# Substitutions in a nanobody designed against an Austropuccinia psidii protein

The target is a reverse transcriptase RNase H-like domain-containing protein from Austropuccinia psidii MF-1.

Target sequence: MPDFKLPFKLYIDSTGDGVGAALHQVQIINDKPVEGPICFISRQIKPTEARYGASQMECLCLVWDLEELNYLLEGCAFEVITDCTTVESLLNMKTPNRHILRWQIAIQEYRGNMSIVHKNGNIHKKCRWNEHIDITK

Starting nanobody, numbered sequentially rather than by an antibody scheme: QVQLQESGGGLVQAGGSLRLSCAASGSTSGIRDMGWYRQAPGKLRELVAAIDSTGFTKYADSVKGRFTISRDNAKNTVYLQMNSLKAEDTAVYYCNALRRPNGVLDFYWGQGTQVTVSS

All structures and outcomes described here are computational predictions, not measurements.

(1) The binder is altered by D33N in CDR1 and L98Y in CDR3, and its predicted grip on the target tightens. D33 only grazes the target, whereas N33 rests against target I41 and hydrogen-bonds to S42. L98 contacts target C39, while the larger Y98 reaches I41 and E68 and hydrogen-bonds to the latter. The binder also shifts, bringing its F56 against target G18 and S42. The new hydrogen bonds plausibly help, though neither substitution can be credited alone. Both are carried forward.

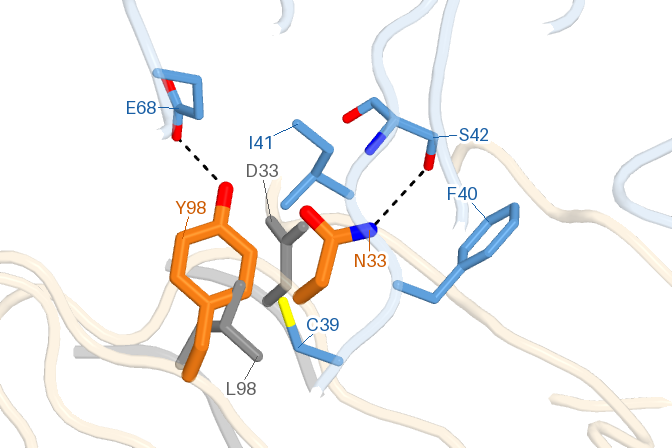
Binder D33N and L98Y near target C39, F40, I41, S42 and E68, with old side chains gray, new ones orange and target residues blue. Only one of the repeated predictions is pictured each time, with dashes for its possible hydrogen bonds; only those that persist from model to model count as bonds in the text.

(2) Relative to the running best, A50L in CDR2 with F107P in CDR3 makes the predicted interaction much weaker. A50 lies against target F40, and F107 against target I38 and L72. The variant cannot be placed reliably, so its contacts are unknown. Leucine may crowd F40, while proline removes an aromatic ring and constrains the loop backbone. Neither is kept.

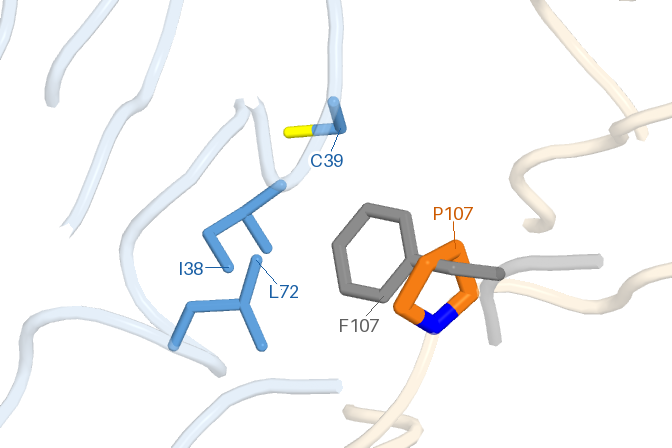
Binder F107P with target I38, C39 and L72.

(3) Relative to the running best, P101V with L105I, both in CDR3, seems to favor complex formation in the model. Neither residue at binder position 101 makes a lasting target contact, and I105 keeps target L69 but gives up L72. Elsewhere, binder Y37 gains a hydrogen bond to the target F40 backbone, and binder F107 reaches target L23. The substituted residues' own contacts do not explain the gain, which may reflect how the loop settles. Both are carried forward.

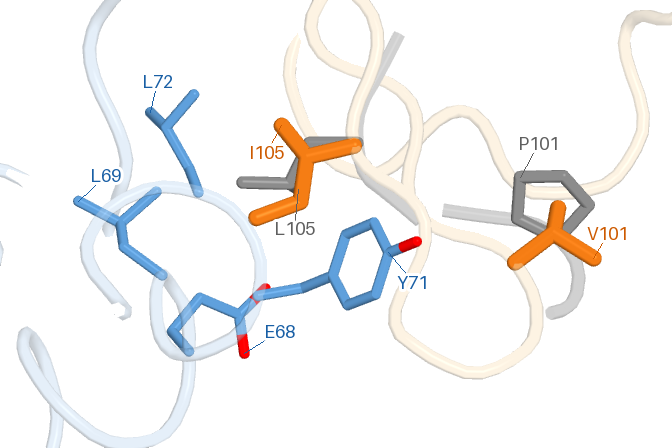
Binder P101V and L105I with target E68, L69, Y71 and L72.

(4) R32D in CDR1 and D52H in CDR2 of the binder greatly weaken predicted binding. R32 forms a salt bridge with E68 on a target helix, whereas D32 puts a negative charge beside that carboxylate. Binder position 52 only skims target S42 and R43 after the change, much as before. Charge repulsion is therefore the likelier cause, although it is not isolated. The running best stands.

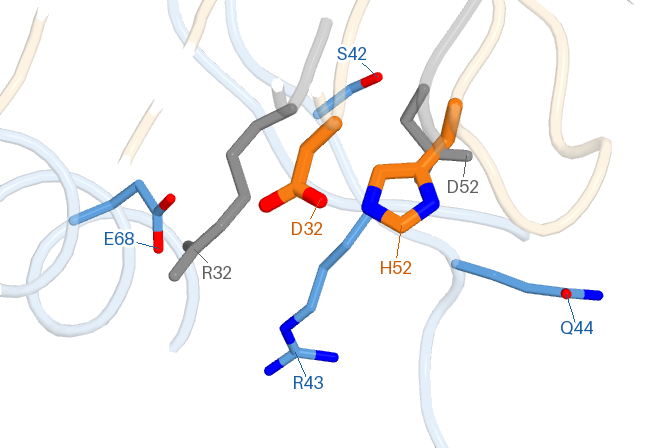
Binder R32D and D52H with target S42, R43, Q44 and E68.

(5) The model suggests that Y98R with I105P in CDR3 severely hinders recognition of the target. In the running best, Y98 lies among target C39, I41, E68 and L69 and hydrogen-bonds to both the side chain and backbone of E68. Binder I105 also meets L69. No dependable complex emerges for the variant. Arginine could in principle pair with E68, but may fit poorly among the nonpolar neighbors, and proline may distort the loop. Both are discarded.

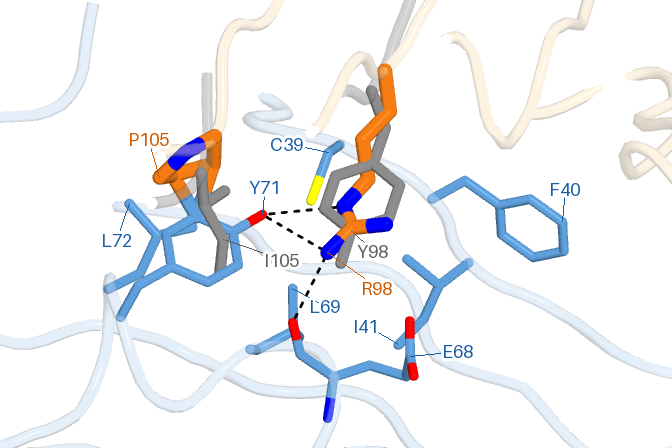
Binder Y98R and I105P with target C39, I41, E68, L69 and L72.

(6) The binder is altered by Y98W and I105V, and its modelled grip loosens sharply. Of the tyrosine's contacts, W98 retains only target I41, losing the hydrogen bonds to E68. V105 touches target L72 instead of L69, and binder N33 loses target I41. A large aromatic ring alone appears insufficient at position 98, though the valine may share the blame. Neither is retained.

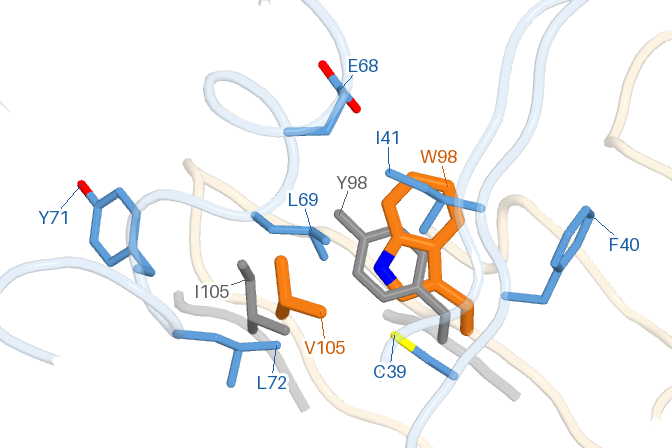
Binder Y98W and I105V with target C39, I41, E68, L69 and L72.

(7) Relative to the running best, N33Y with F107L makes the computed interaction weaker. Y33 still meets target I41, but hydrogen-bonds to the backbone of S42 instead of its side chain. Binder F107 spans target P2, L23, I38, C39 and L72, whereas L107 reaches only I38 and C39. Binder W109 also loses target P37. Thinner coverage of this hydrophobic patch is a plausible cause. The running best is unchanged.

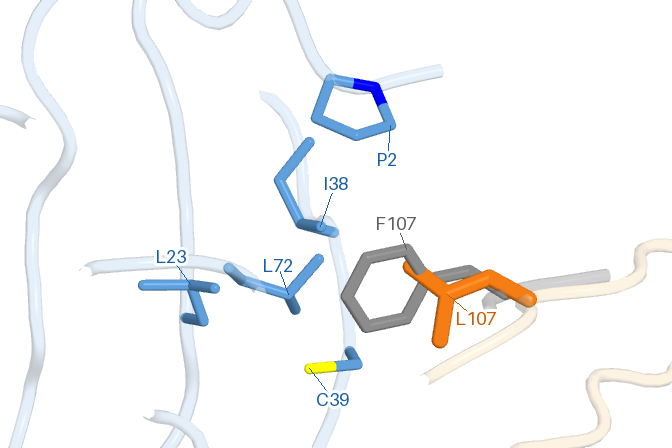
Binder F107L with target P2, L23, I38, C39 and L72.

(8) F56K in CDR2 and Y98F in CDR3 of the binder greatly weaken predicted binding. F56 lies across target D17, G18, S42, R43 and Q44, and K56 trades this broad contact for a salt bridge to D17. F98 preserves the tyrosine's packing but, lacking the hydroxyl, makes no hydrogen bonds to target E68. Either loss could account for the decline, and the new salt bridge does not compensate. Both are dropped.

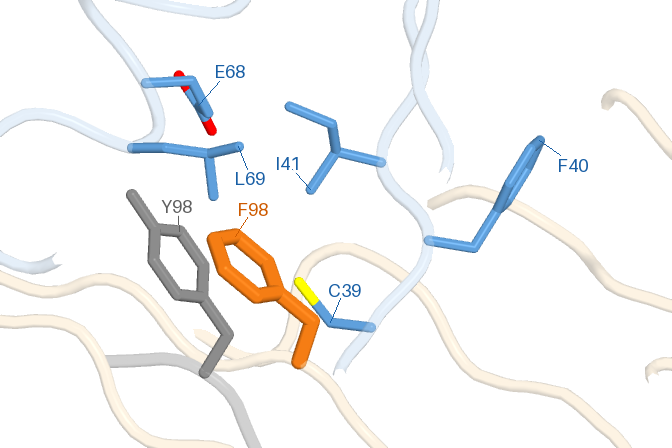
Binder Y98F with target C39, F40, I41, E68 and L69.

(9) Relative to the running best, Y98K with G103V in CDR3 seems to strongly disfavor complex formation in the model. Lysine lacks the ring and hydroxyl with which Y98 engages target C39, I41, E68 and L69. G103 only brushes target Y71, but may allow a backbone shape that valine resists. The variant's placement is too uncertain to check either idea, and it is set aside.

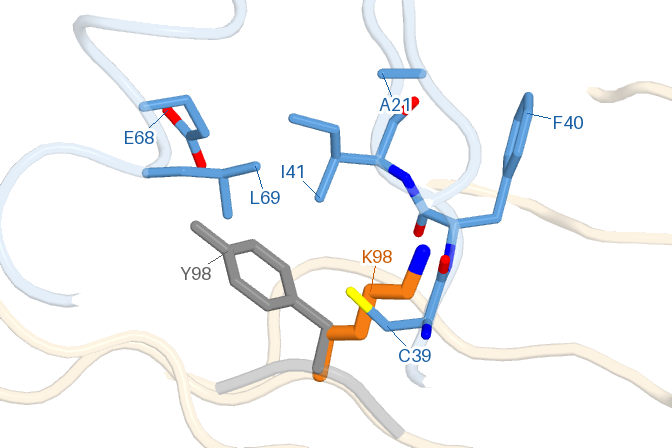
Binder Y98K, overlaid on the earlier design's pose, with target A21, C39, F40, I41, E68 and L69.

(10) The model suggests that K58F in CDR2 with V104W in CDR3 has little effect on recognition. F58 keeps the lysine's contact with target F40 but forfeits its salt bridge to D13. W104, like the valine, makes only glancing contact with target Y71. The salt bridge thus appears dispensable, unless the substitutions offset each other. Neither is carried forward.

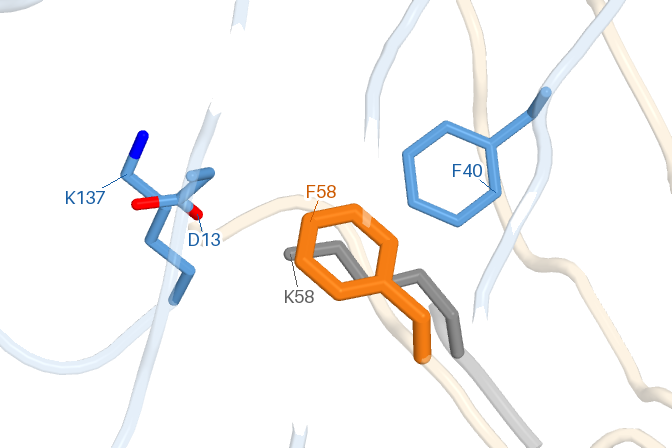
Binder K58F with target D13, F40 and K137.

(11) The binder is altered by D52S in CDR2 and V101E in CDR3, and its predicted grip tightens. D52 skirts target S42, R43 and Q44, while S52 lightly touches only S42. E101, like the valine, has no persistent target contact. The visible gain is at binder N33, which now contacts target F40 and hydrogen-bonds to its backbone. A smaller, neutral residue at position 52 may let N33 settle against the target strand, but a contribution from E101 cannot be excluded. Both are carried forward.

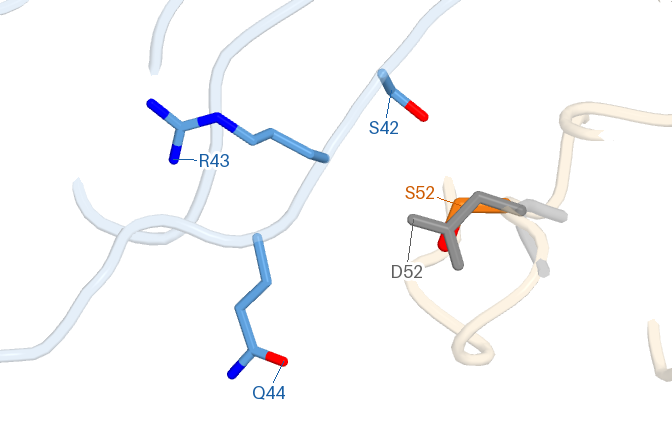
Binder D52S with target S42, R43 and Q44.

(12) Relative to the running best, R32K with S52T makes the predicted interaction weaker. K32 keeps the salt bridge to target E68 but loses the arginine's packing against it. T52 remains at the edge of target S42, while binder N33 loses its packing against target F40 and I41. The flat guanidinium group may offer more than charge, or the threonine's extra methyl may disturb N33. Neither is kept.

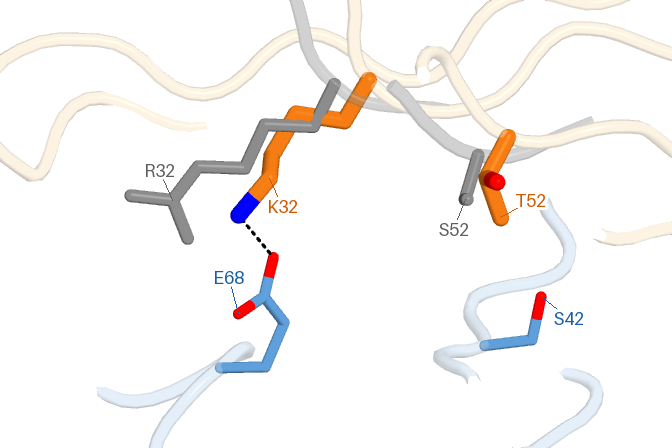
Binder R32K and S52T with target S42 and E68.

(13) A50I in CDR2 and R100Y in CDR3 of the binder greatly weaken computed binding. A50 adjoins target F40, and R100 hydrogen-bonds to the backbone of target E67 and E68. The variant has no trustworthy bound arrangement. Isoleucine, like leucine earlier, may be too bulky beside F40, and tyrosine probably cannot reproduce the arginine's hydrogen bonding. The running best stands.

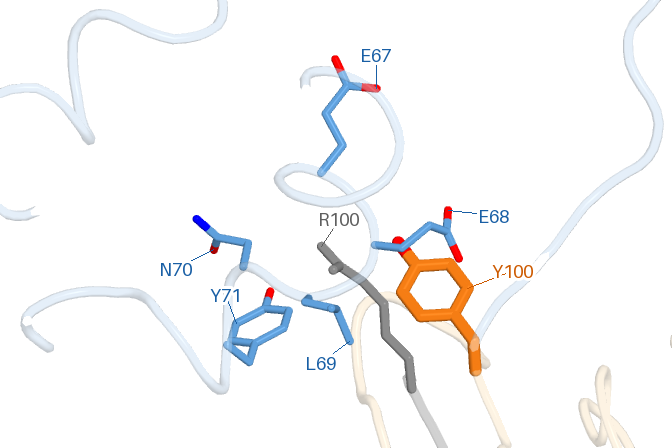
Binder R100Y with target E67, E68, L69, N70 and Y71.

(14) The model suggests that F56D with R100S severely hinders recognition of the target. The variant cannot be positioned with confidence, so any explanation rests on the former contacts. Aspartate removes the ring covering target G18 and S42 to Q44, and may be repelled by target D17. Serine is probably too short to reach the backbone of target E67 and E68. Both are discarded.

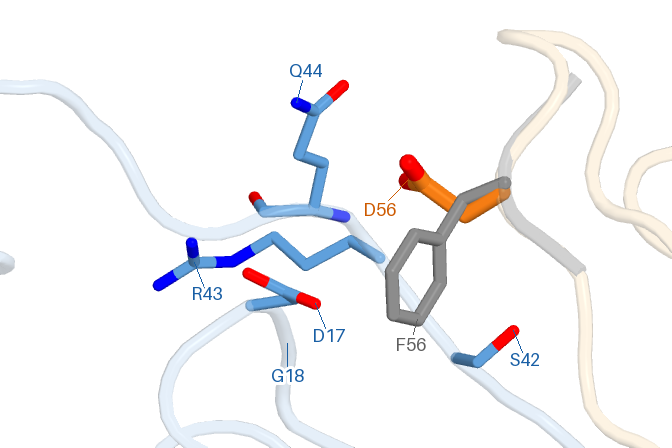
Binder F56D, overlaid on the earlier design's pose, with target D17, G18, S42, R43 and Q44.

(15) The binder is altered by R32Y and Y98Q, and its predicted grip loosens greatly. Both original residues engage target E68, and no reliable complex is obtained for the variant. Y32 cannot form the salt bridge. Q98 could still donate hydrogen bonds, but lacks the ring that fits against target C39, I41 and L69. These combined losses may explain the result. Neither is retained.

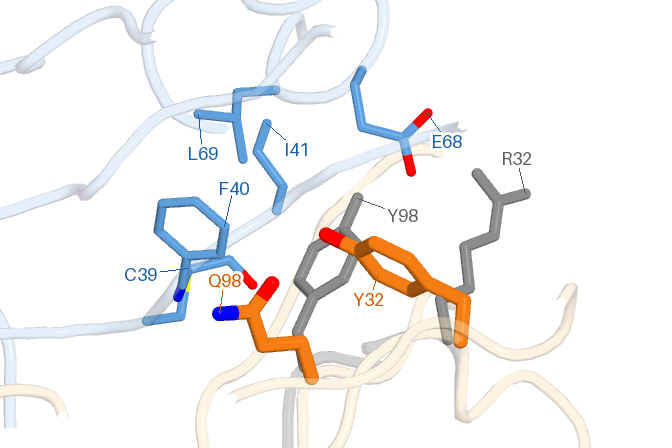
Binder R32Y and Y98Q, overlaid on the earlier design's pose, with target C39, F40, I41, E68 and L69.

The best design overall is variant 11, which is predicted to bind far better than the starting nanobody. It differs from the start by D33N, D52S, L98Y, P101E and L105I.

Final sequence: QVQLQESGGGLVQAGGSLRLSCAASGSTSGIRNMGWYRQAPGKLRELVAAISSTGFTKYADSVKGRFTISRDNAKNTVYLQMNSLKAEDTAVYYCNAYRRENGVIDFYWGQGTQVTVSS

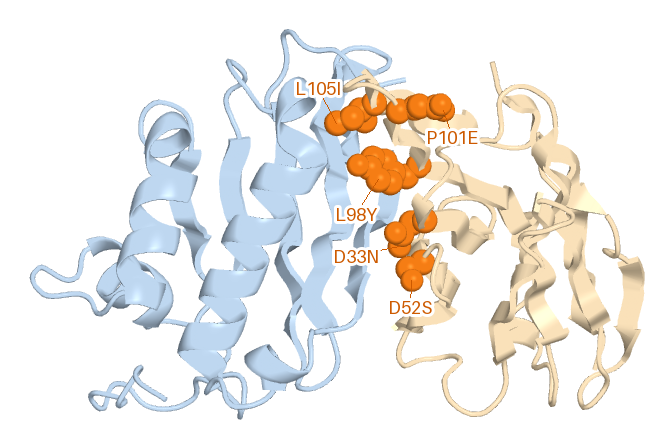
The final complex, with the target pale blue, the binder pale orange and side chains that differ from the start as orange spheres.

The predictions favor a binder that covers the target strand from P37 to Q44 and also engages the helix around E68. At binder position 98 they favor tyrosine, whose ring lies between strand and helix while it hydrogen-bonds to target E68. Arginines at binder positions 32 and 100 hold the same helix, through a salt bridge and backbone hydrogen bonds respectively. Asparagine at binder position 33 bonds to the strand, and phenylalanines at 56 and 107 cover the surfaces around target R43 and I38. Binder framework residues Y37, R45, L47 and W109 also contact the strand, but are untested.

Small residues are favored at binder positions 50 and 52, and isoleucine suits 105, while 58, 101 and 104 appear more tolerant. The predictions argue against replacing binder Y98 or R100, removing the rings at 56 or 107, adding bulk at 50, introducing proline at 105 or 107, and placing negative charge beside target E68 or D17. Because the substitutions all come in pairs, each of these single-position preferences remains an inference.